# Mutating an antibody Fv against a DUF4404 protein

The target is a DUF4404 domain-containing protein from Pirellulaceae, possibly represented here by a single domain. The binder is an antibody Fv directed at a mostly helical site.

Target sequence: MEDKLSELRQTLQELQKELRDVDQLDDETRGRLEGVMESINDALHREDTAALAHPSLRETLEERSSHLEDTSYPSLTRVLNNLADILGNSGL

Starting Fv: VH: QVQLVQSGAEVKKPGASVKVSCKAFGYIFTRDYIHWVRQAPGQGLEWVGWINTNSGRTNYAQKFQGRVTMTRDTSISTAYMELSRLRSDDTAVYYCARDRTGKGAFDIWGQGTMVTVSS VL: DIQMTQSPSSVSASVGDRVTIACRASESINDELNWYQQRPGKAPQLLIYAADKLQSGVPSRFSGSGSGTDFTLTINSLQPEDFATYYCQQFLLFYSTFGGGTKLEIK

A model of the two together, with the target as the first chain:
């Protein structure tokens, strides 16, 4: 449904803001999250819902969120979990 | 000193291609996006696109899709923009600019490269 | 595509004056708006990022405000070096557009 795509787009904007505001994030985590954001945004731009369903997107978000849970990034972690939930629940 | 240094001015005929270089000094090149922005004489700024210098991924404004190619060579800390099938309205100063960590703010700009397309 | 509309297109002012420049986005861009100064014959320079954050090395007489669709750049107590062209720029989700620019001229 288009409402799910709108929610995805809004959550992606929140991630963009969180990554902008966090200056001390390790390079690997920042690079992986940038890659996922670029992939989701490209899929949205192309209207490619199959690419959005690719498990690597959700798995990367969950793995990086888990990596960050014991650190000082609660807002970022919350946004990552929300984004992963939307991707897992996008309902084809 | 952190800076971006661009290649020199170019004069081209319609239908040709141009490749502008942008060499980075004084910082770690592979942590940034490099954006290209052009400015026709007497006109405002126009965003052309970006390249992620780490991954090599690119994103172009729709107006330039199919005519622009952005690349980089990490061994010499240099980004490139190639614009093909030139026409007279491509005459502009072309800037490269650094977007540190994908924040979308361009904190360091090259000096600009004038590209003139004339018959 | 997100359209950025700047107003006015030009403004005349004197040294010491206070000037406000507006920028409007065609849809909400949250706070993903930046401001640049371009002096004649020079590359642009970043002034303000994230709508209201002052770039390092920029004088405090410059300030930005707004969120959503309506943004302003304010210059207090204009100095001779402030006569230039000013651009707003949005960068939402890896796409960017610039406003048309505002030329600030000496009265």
């Amino acid at each position: 449904m288009e409402d799910k795509l709108s929610e995805l787009r809004q959550t992606l904007q929140e991630l963009q803001k969180e990554l902008r505001d966090v200056d001390q994030l390790d390079d690997e985590t920042r690079g992986r999250l940038e890659g996922v954001m670029e992939s989701i945004n490209d899929a949205l731009h192309r209207e490619d819902t199959a690419a959005l369903a690719h498990p690597s997107l959700r798995e990367t978000l969950e793995e990086r969120s888990s990596h960050l849970e014991d650190t000082s990034y609660p807002s970022l972690t919350r946004v990552l979990n929300n984004l992963a939930d939307i991707l897992g629940n996008s309902g084809l | 000193q952190v800076q971006l240094v661009q290649s020199g001015a170019e004069v081209k005929k319609p239908g040709a291609s141009v490749k502008v270089s942008c060499k980075a000094f004084g910082y770690i090149f592979t942590r940034d996006y490099i954006h290209w922005v052009r400015q026709a004489p007497g006109q405002g700024l126009e965003w052309v696109g970006w390249i992620n210098t780490n991954s090599g991924r690119t994103n172009y404004a729709q107006k330039f899709q199919g005519r622009v190619t952005m690349t980089r060579d990490t061994s010499i800390s240099t980004a490139y923009m190639e614009l093909s099938r030139l026409r007279s309205d491509d005459t502009a100063v072309y800037y490269c600019a650094r977007d540190r960590t994908g924040k979308g703010a361009f904190d360091i700009w090259g000096q600009g490269t004038m590209v003139t397309v004339s018959s | 595509d997100i359209q950025m509309t700047q107003s006015p297109s030009s403004v005349s002012a004197s040294v010491g004056d206070r000037v406000t420049i507006a920028c409007r986005a065609s849809e909400s861009i949250n706070d993903e708006l930046n401001w640049y100064q371009q002096r004649p014959g020079k590359a642009p320079q970043l002034l303000i990022y994230a709508a209201d954050k002052l770039q390092s090395g920029v004088p405090s007489r410059f300030s930005g405000s707004g969120s959503g669709t309506d943004f302003t750049l304010t210059i207090n107590s204009l100095q001779p070096e402030d006569f230039a062209t000013y651009y707003c720029q949005q960068f939402l989700l890896f796409y960017s557009t610039f406003g048309g620019g505002t030329k600030l001229e000496i009265k």

The site combines polar and basic residues (Gln13, Gln16, Lys17, Arg20, Arg30), hydrophobic residues (Leu19, Leu25, Leu33, Met37) and an acidic stripe (Glu34, Glu38, Asp42). Binder residues always carry the label VH or VL, and unlabelled residues belong to the target. Numbering runs sequentially along each chain. Every structure and every effect on binding described here comes from computation rather than experiment.

## Trial 1: lysine in place of VL Ala50, phenylalanine in place of VL Leu93

The variant ranks lower than the starting design. VL Ala50 originally rests against Arg20, while VL Leu93 contacts Leu12 and Gln13 and hydrogen-bonds through its backbone to Gln16 and Asn41. Lysine may repel Arg20 and phenylalanine may crowd the helix, but the complex is too uncertain to confirm either.

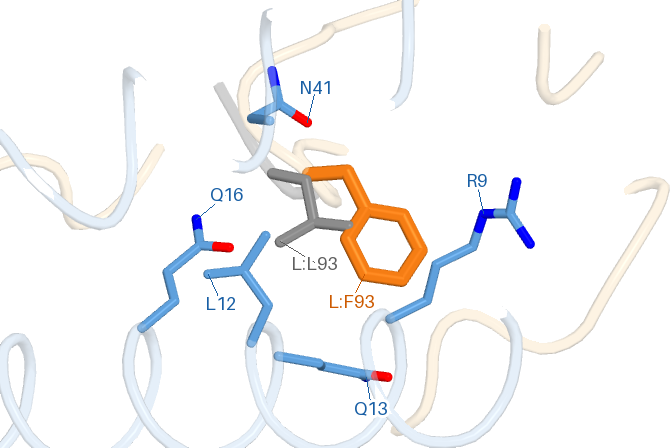
Phenylalanine (new, orange) in place of VL Leu93 (old, gray), with target Leu12, Gln13, Gln16 and Asn41 (blue). In every panel, a dashed line is a polar contact in that particular model; the text follows the consensus of the predictions, so the two can differ.

## Trial 2: histidine in place of VH Ser55 and VH Arg57, serine in place of VL Leu93

Predicted affinity falls relative to the start. VH Ser55 has no steady contact, but VH Arg57 forms a salt bridge with Glu38 that a mostly neutral histidine would struggle to keep. Serine offers Leu12 less hydrophobic surface than leucine. Without a reliable modelled complex, these explanations remain tentative.

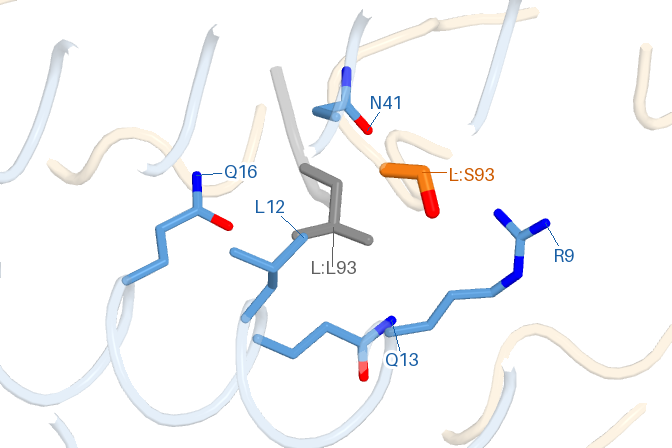
Serine in place of VL Leu93, with Leu12, Gln13 and Gln16.

## Trial 3: glutamine in place of VL Glu32, lysine in place of VL Leu92

This pair is inferior to the start by the score. Glutamine removes the charge that pairs VL Glu32 with Arg20, and lysine adds positive charge where leucine meets Gln13. Both plausibly suit this basic helix poorly, although the variant's placement is uncertain.

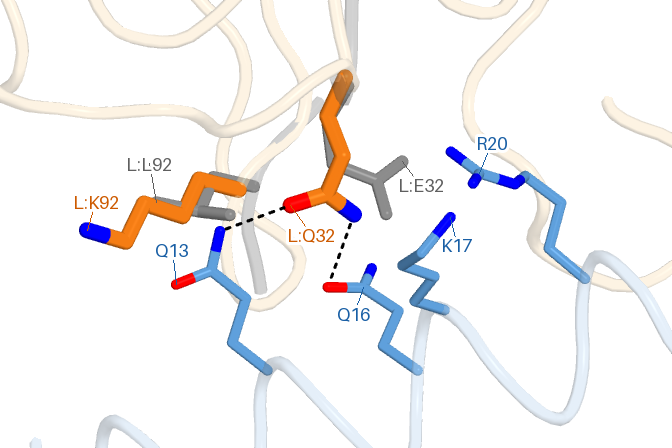
Glutamine in place of VL Glu32 and lysine in place of VL Leu92, with Gln13 and Arg20.

## Trial 4: phenylalanine in place of VH Asn52, glycine in place of VH Arg57

The design is predicted to bind worse, so the start remains the running best. Both original CDR-H2 residues engage Glu38, through a hydrogen bond and a salt bridge respectively. Neither new side chain can do the same, a likely cost, though no dependable structure emerges.

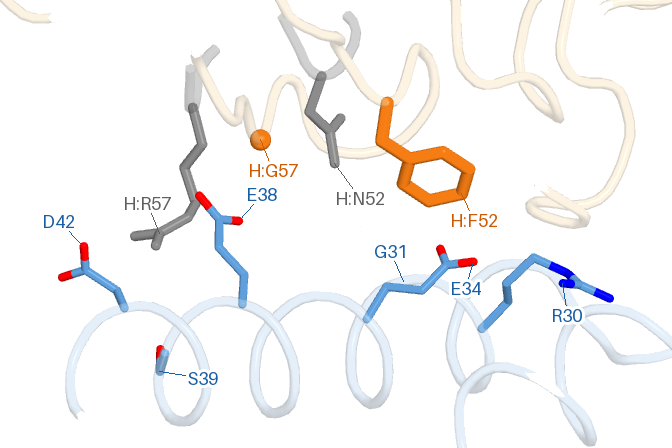
Phenylalanine in place of VH Asn52 and glycine in place of VH Arg57, with Glu34 and Glu38.

## Trial 5: phenylalanine in place of VH Thr101, tyrosine in place of VH Lys103, threonine in place of VH Gly104

Predicted affinity rises sharply, and all three CDR-H3 mutations enter the running best. VH Phe101 keeps the contact with Arg30, and VH Thr104 reaches Gln16 where glycine has no steady partner. VH Tyr103 only grazes Arg20, giving up lysine's hydrogen bond to its backbone, and VL Leu93 loses its bond to Asn41. Added packing may outweigh these losses, but no single mutation can take the credit.

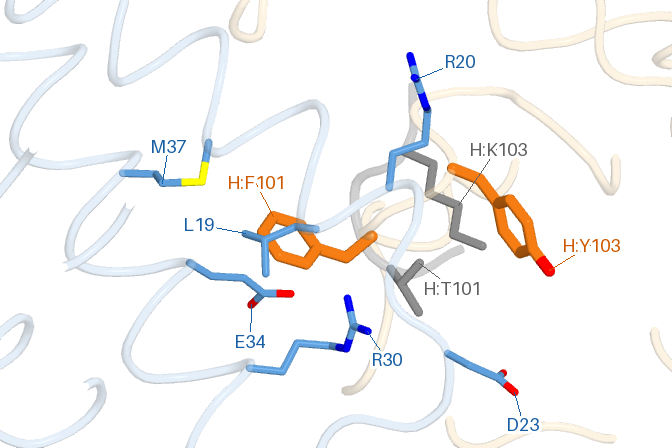
Phenylalanine in place of VH Thr101 and tyrosine in place of VH Lys103, with Arg20 and Arg30.

## Trial 6: glycine in place of VH Tyr103, aspartate in place of VL Glu32

The result ranks below the new running best. The shorter VL Asp32 hydrogen-bonds to Gln13 instead of pairing with Arg20, and VH Gly103 merely brushes Gln16. The Fv shifts, and although VH Phe101 now meets Arg20, VL Asp31 and VL Ala50 lose it. Keeping the charge may be insufficient without glutamate's reach.

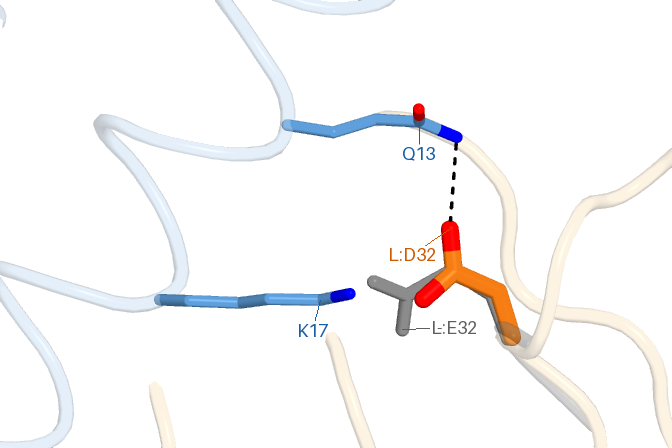
Aspartate in place of VL Glu32, with Gln13 and Lys17 and the old binder overlaid on the new pose.

## Trial 7: arginine in place of VH Asp99, glutamine in place of VH Gly102

Far superior by the score, this pair joins the running best. VH Gly102 bonds backbone to backbone with Arg20, whereas glutamine hydrogen-bonds to the backbones of Leu19 and Val22 and lies against Leu19 and Leu25. An amide suits such a helix end, where backbone groups often lack partners. VH Phe101 also gains Leu25. Neither residue at VH position 99 makes steady contact, so any contribution there is presumably indirect.

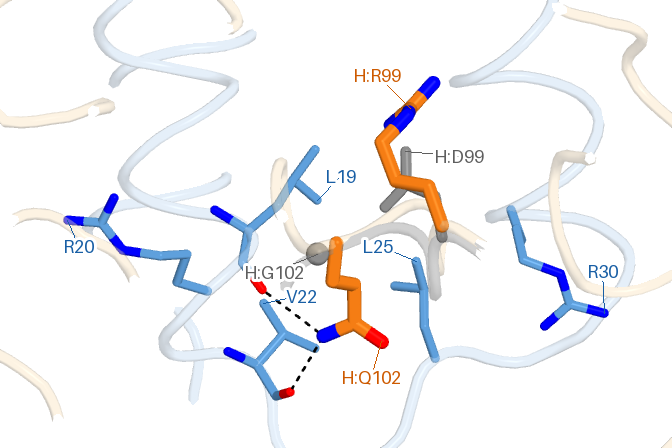
Arginine in place of VH Asp99 and glutamine in place of VH Gly102, with Leu19, Val22 and Leu25.

## Trial 8: asparagine in place of VH Arg31, alanine in place of VH Phe101, tyrosine in place of VL Phe94

Predicted affinity falls steeply. In the running best, VH Phe101 nestles among Leu19, Leu25, Arg30, Leu33, Glu34 and Met37; alanine scarcely reaches Arg30 and Glu34. VH Asn31 forfeits the salt bridge to Asp27. VL Tyr94 preserves its ring contacts and adds a hydrogen bond to Glu34, making the VH mutations the likelier causes.

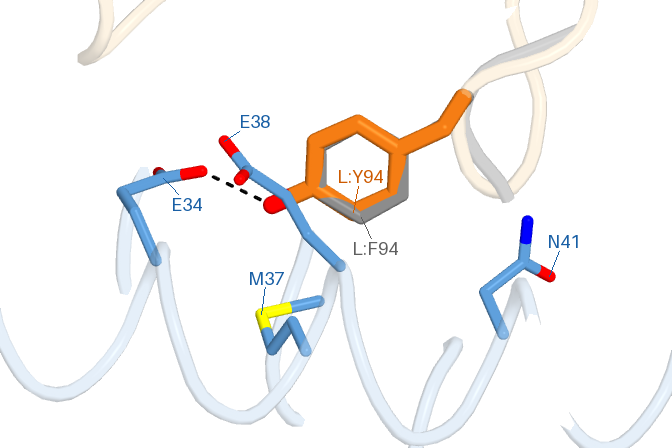
Tyrosine in place of VL Phe94, with Glu34, Met37, Glu38 and Asn41.

## Trial 9: arginine in place of VH Trp50, tyrosine in place of VH Arg57, threonine in place of VL Tyr95

This combination ranks far lower. Glu38 loses its salt bridge and its packing against VH Trp50 and VH Tyr33, while VH Arg50 finds no steady partner. VH Tyr57 still touches Glu38 and hydrogen-bonds to Asp42, but VL Thr95 loses His45. Relocating the positive charge apparently cannot replace the original arrangement around Glu38.

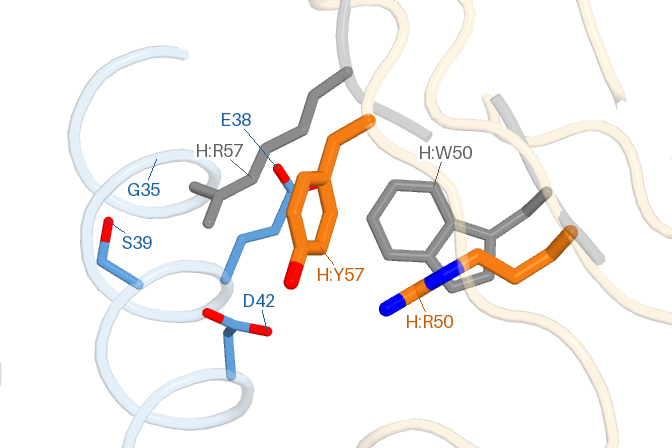
Arginine in place of VH Trp50 and tyrosine in place of VH Arg57, with Glu38 and Asp42.

## Trial 10: leucine in place of VH Phe101, valine in place of VL Leu92

The variant is predicted to bind much worse. VH Leu101 retains Arg30 and Glu34 but loses the ring's hydrophobic partners, and VH Asn52 loses its bond to Glu34. VL Val92 still contacts Gln13. Reduced packing may contribute, although the two mutations are not separated here.

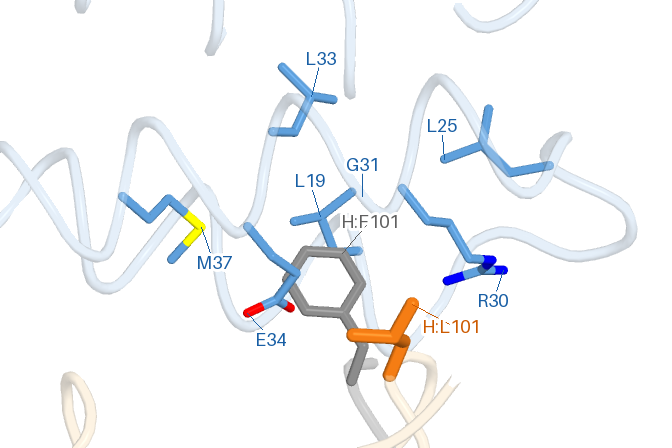
Leucine in place of VH Phe101, with Leu19, Leu25, Arg30 and Glu34.

## Trial 11: isoleucine in place of VH Tyr33, aspartate in place of VL Asn30, glycine in place of VL Asp31

By the score, this design is inferior. Isoleucine loses tyrosine's hydrogen bond to Glu38 and only skims Glu34. In CDR-L1, VL Asp30 trades a hydrogen bond to Gln13 for a salt bridge to Lys17, while VL Gly31 abandons bridges to Lys17 and Arg20. The new charge pair seems insufficient compensation.

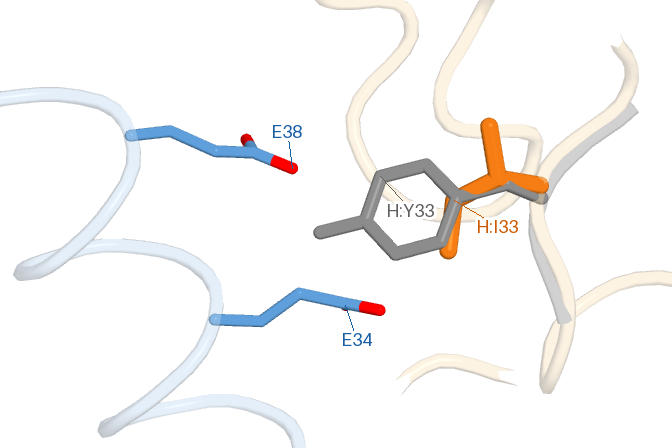
Isoleucine in place of VH Tyr33, with Glu34 and Glu38.

## Trial 12: alanine in place of VH Arg31, methionine in place of VH Asn52, asparagine in place of VL Phe94

A large fall in predicted affinity follows. VH Ala31 bonds to Arg30 through its backbone but cannot pair with Asp27. VH Met52 touches Glu34 without asparagine's hydrogen bonds to Glu34 and Glu38. VL Asn94 gains bonds to Asp42 and the Glu38 backbone but leaves Met37, and CDR-H3 loses Leu25. The cost may be spread across these sites.

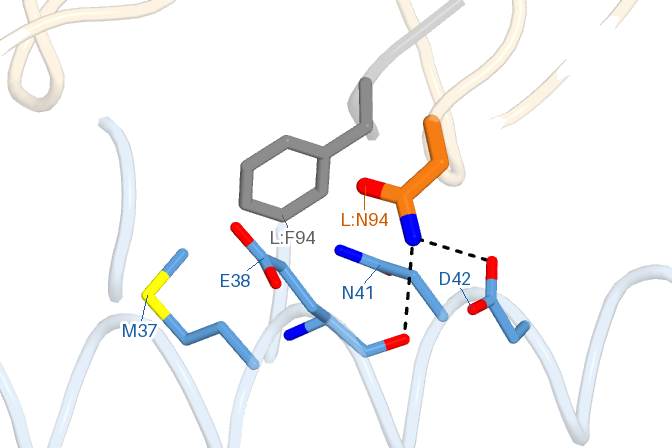
Asparagine in place of VL Phe94, with Met37, Glu38, Asn41 and Asp42.

## Trial 13: leucine in place of VH Phe101, aspartate in place of VL Leu92

The variant ranks about level with the running best, which is retained. VH Leu101 again loses the hydrophobic patch, but its backbone and that of VH Gln102 now hydrogen-bond to Gln16. VL Asp92 leaves Gln13 and lightly touches Asn41. The design differs from trial 10 only at VL position 92, so aspartate is preferable to valine in this setting, though its own contacts do not explain why.

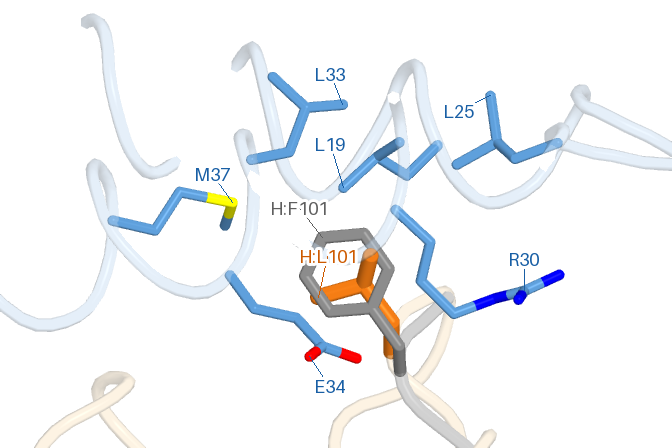
Leucine in place of VH Phe101, with Arg30, Leu33, Glu34 and Met37.

## Trial 14: isoleucine in place of VH Phe101, glycine in place of VL Asn30

Binding is predicted to be worse. Isoleucine keeps only Arg30 and Glu34 of the ring's partners, and glycine removes the hydrogen bond to Gln13. New bonds from VH Tyr33 to Glu34 and from VH Gln102 to the Arg20 backbone apparently fall short of compensating.

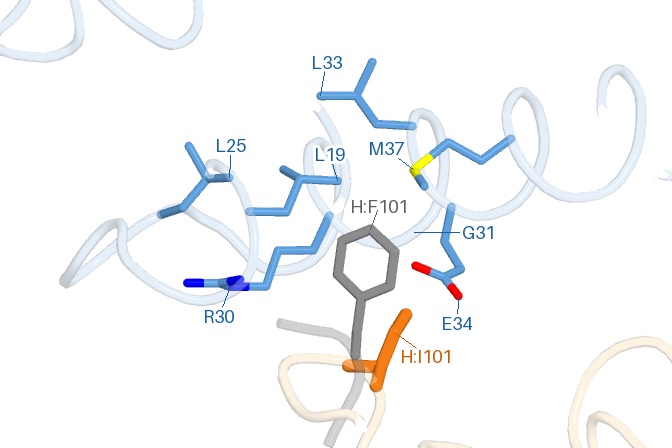
Isoleucine in place of VH Phe101, with Leu25, Arg30 and Glu34.

## Trial 15: isoleucine in place of VH Phe101, glycine in place of VH Gln102, lysine in place of VH Tyr103

Predicted affinity is essentially unchanged, and the running best stands. Isoleucine again misses the hydrophobic patch. The restored VH Gly102 and VH Lys103 bond to the Arg20 backbone, although lysine sits near the like-charged Arg30. Glu34 gains hydrogen bonds from VH Gly102 and VH Tyr33 and a salt bridge from VH Arg99, suggesting that a polar network can offset lost packing.

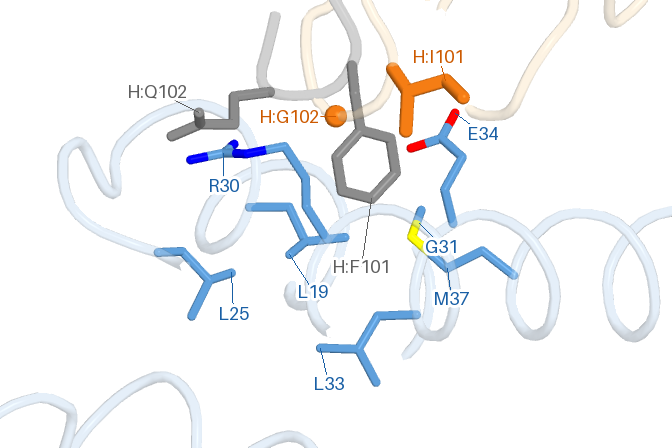
Isoleucine in place of VH Phe101 and glycine in place of VH Gln102, with Leu19, Arg30 and Glu34.

## Trial 16: lysine in place of VH Arg57, leucine in place of VH Gln102, tyrosine in place of VL Phe94

The design is markedly inferior by the score. Despite its charge, VH Lys57 touches Glu38 without arginine's salt bridge or its bond to Ser39. VH Leu102 contacts Gln16, Leu19, Arg20 and Met37 but lacks glutamine's side-chain hydrogen bonds, and it may displace VH Phe101, which loses Leu19 and Leu25. VL Tyr94 keeps phenylalanine's partners.

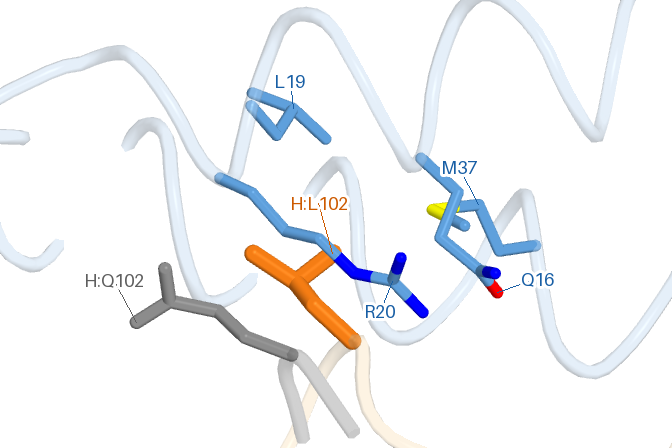
Leucine in place of VH Gln102, with Leu19, Arg20 and Met37 and the old binder overlaid on the new pose.

## The final design and what the target asks of a binder

The overall best comes from trial 7. It carries VH Arg99, VH Phe101, VH Gln102, VH Tyr103 and VH Thr104, ranks far above the start, and has a confidently predicted interface.

Final Fv: VH: QVQLVQSGAEVKKPGASVKVSCKAFGYIFTRDYIHWVRQAPGQGLEWVGWINTNSGRTNYAQKFQGRVTMTRDTSISTAYMELSRLRSDDTAVYYCARRRFQYTAFDIWGQGTMVTVSS VL: DIQMTQSPSSVSASVGDRVTIACRASESINDELNWYQQRPGKAPQLLIYAADKLQSGVPSRFSGSGSGTDFTLTINSLQPEDFATYYCQQFLLFYSTFGGGTKLEIK

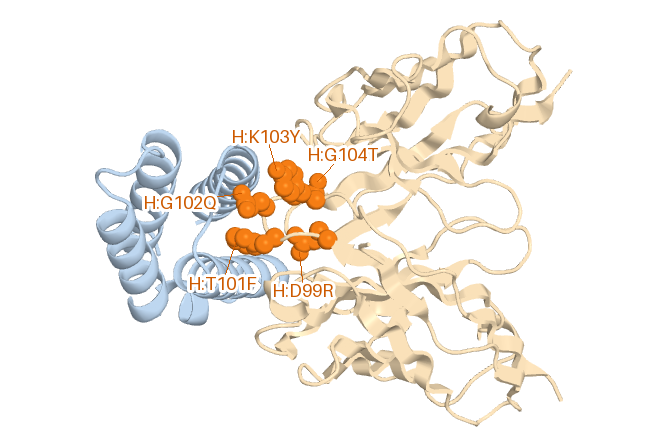
The final complex, with the target pale blue, the binder pale orange and side chains that differ from the start as orange spheres.

In CDR-H3, the predictions favor phenylalanine at VH 101 against the hydrophobic patch and glutamine at VH 102 against the backbone of Leu19 and Val22, accompanied by VH Arg99 and VH Thr104. Smaller aliphatic residues at VH 101 keep pace only in certain combinations. Because mutations come in groups, these individual preferences are inferences.

Along the acidic stripe, the predictions favor aromatic packing and hydrogen-bond donors: VH Tyr33, VH Trp50, VH Asn52 and VH Arg57 around Glu38, with VL Phe94 also covering Met37. VH Arg31 supplies a positive partner for Asp27. The basic helix is best met by the acidic VL Asp31 and VL Glu32 at Arg20, with VL Asn30 and VL Leu93 beside Gln13.

The changes to avoid, by these predictions, are those that strip partners from Glu38 or Arg20, add positive charge to VL opposite the basic helix, or give up CDR-H3 packing without compensation. Even swaps that preserve charge can lose a salt bridge when the side chain's length or shape changes.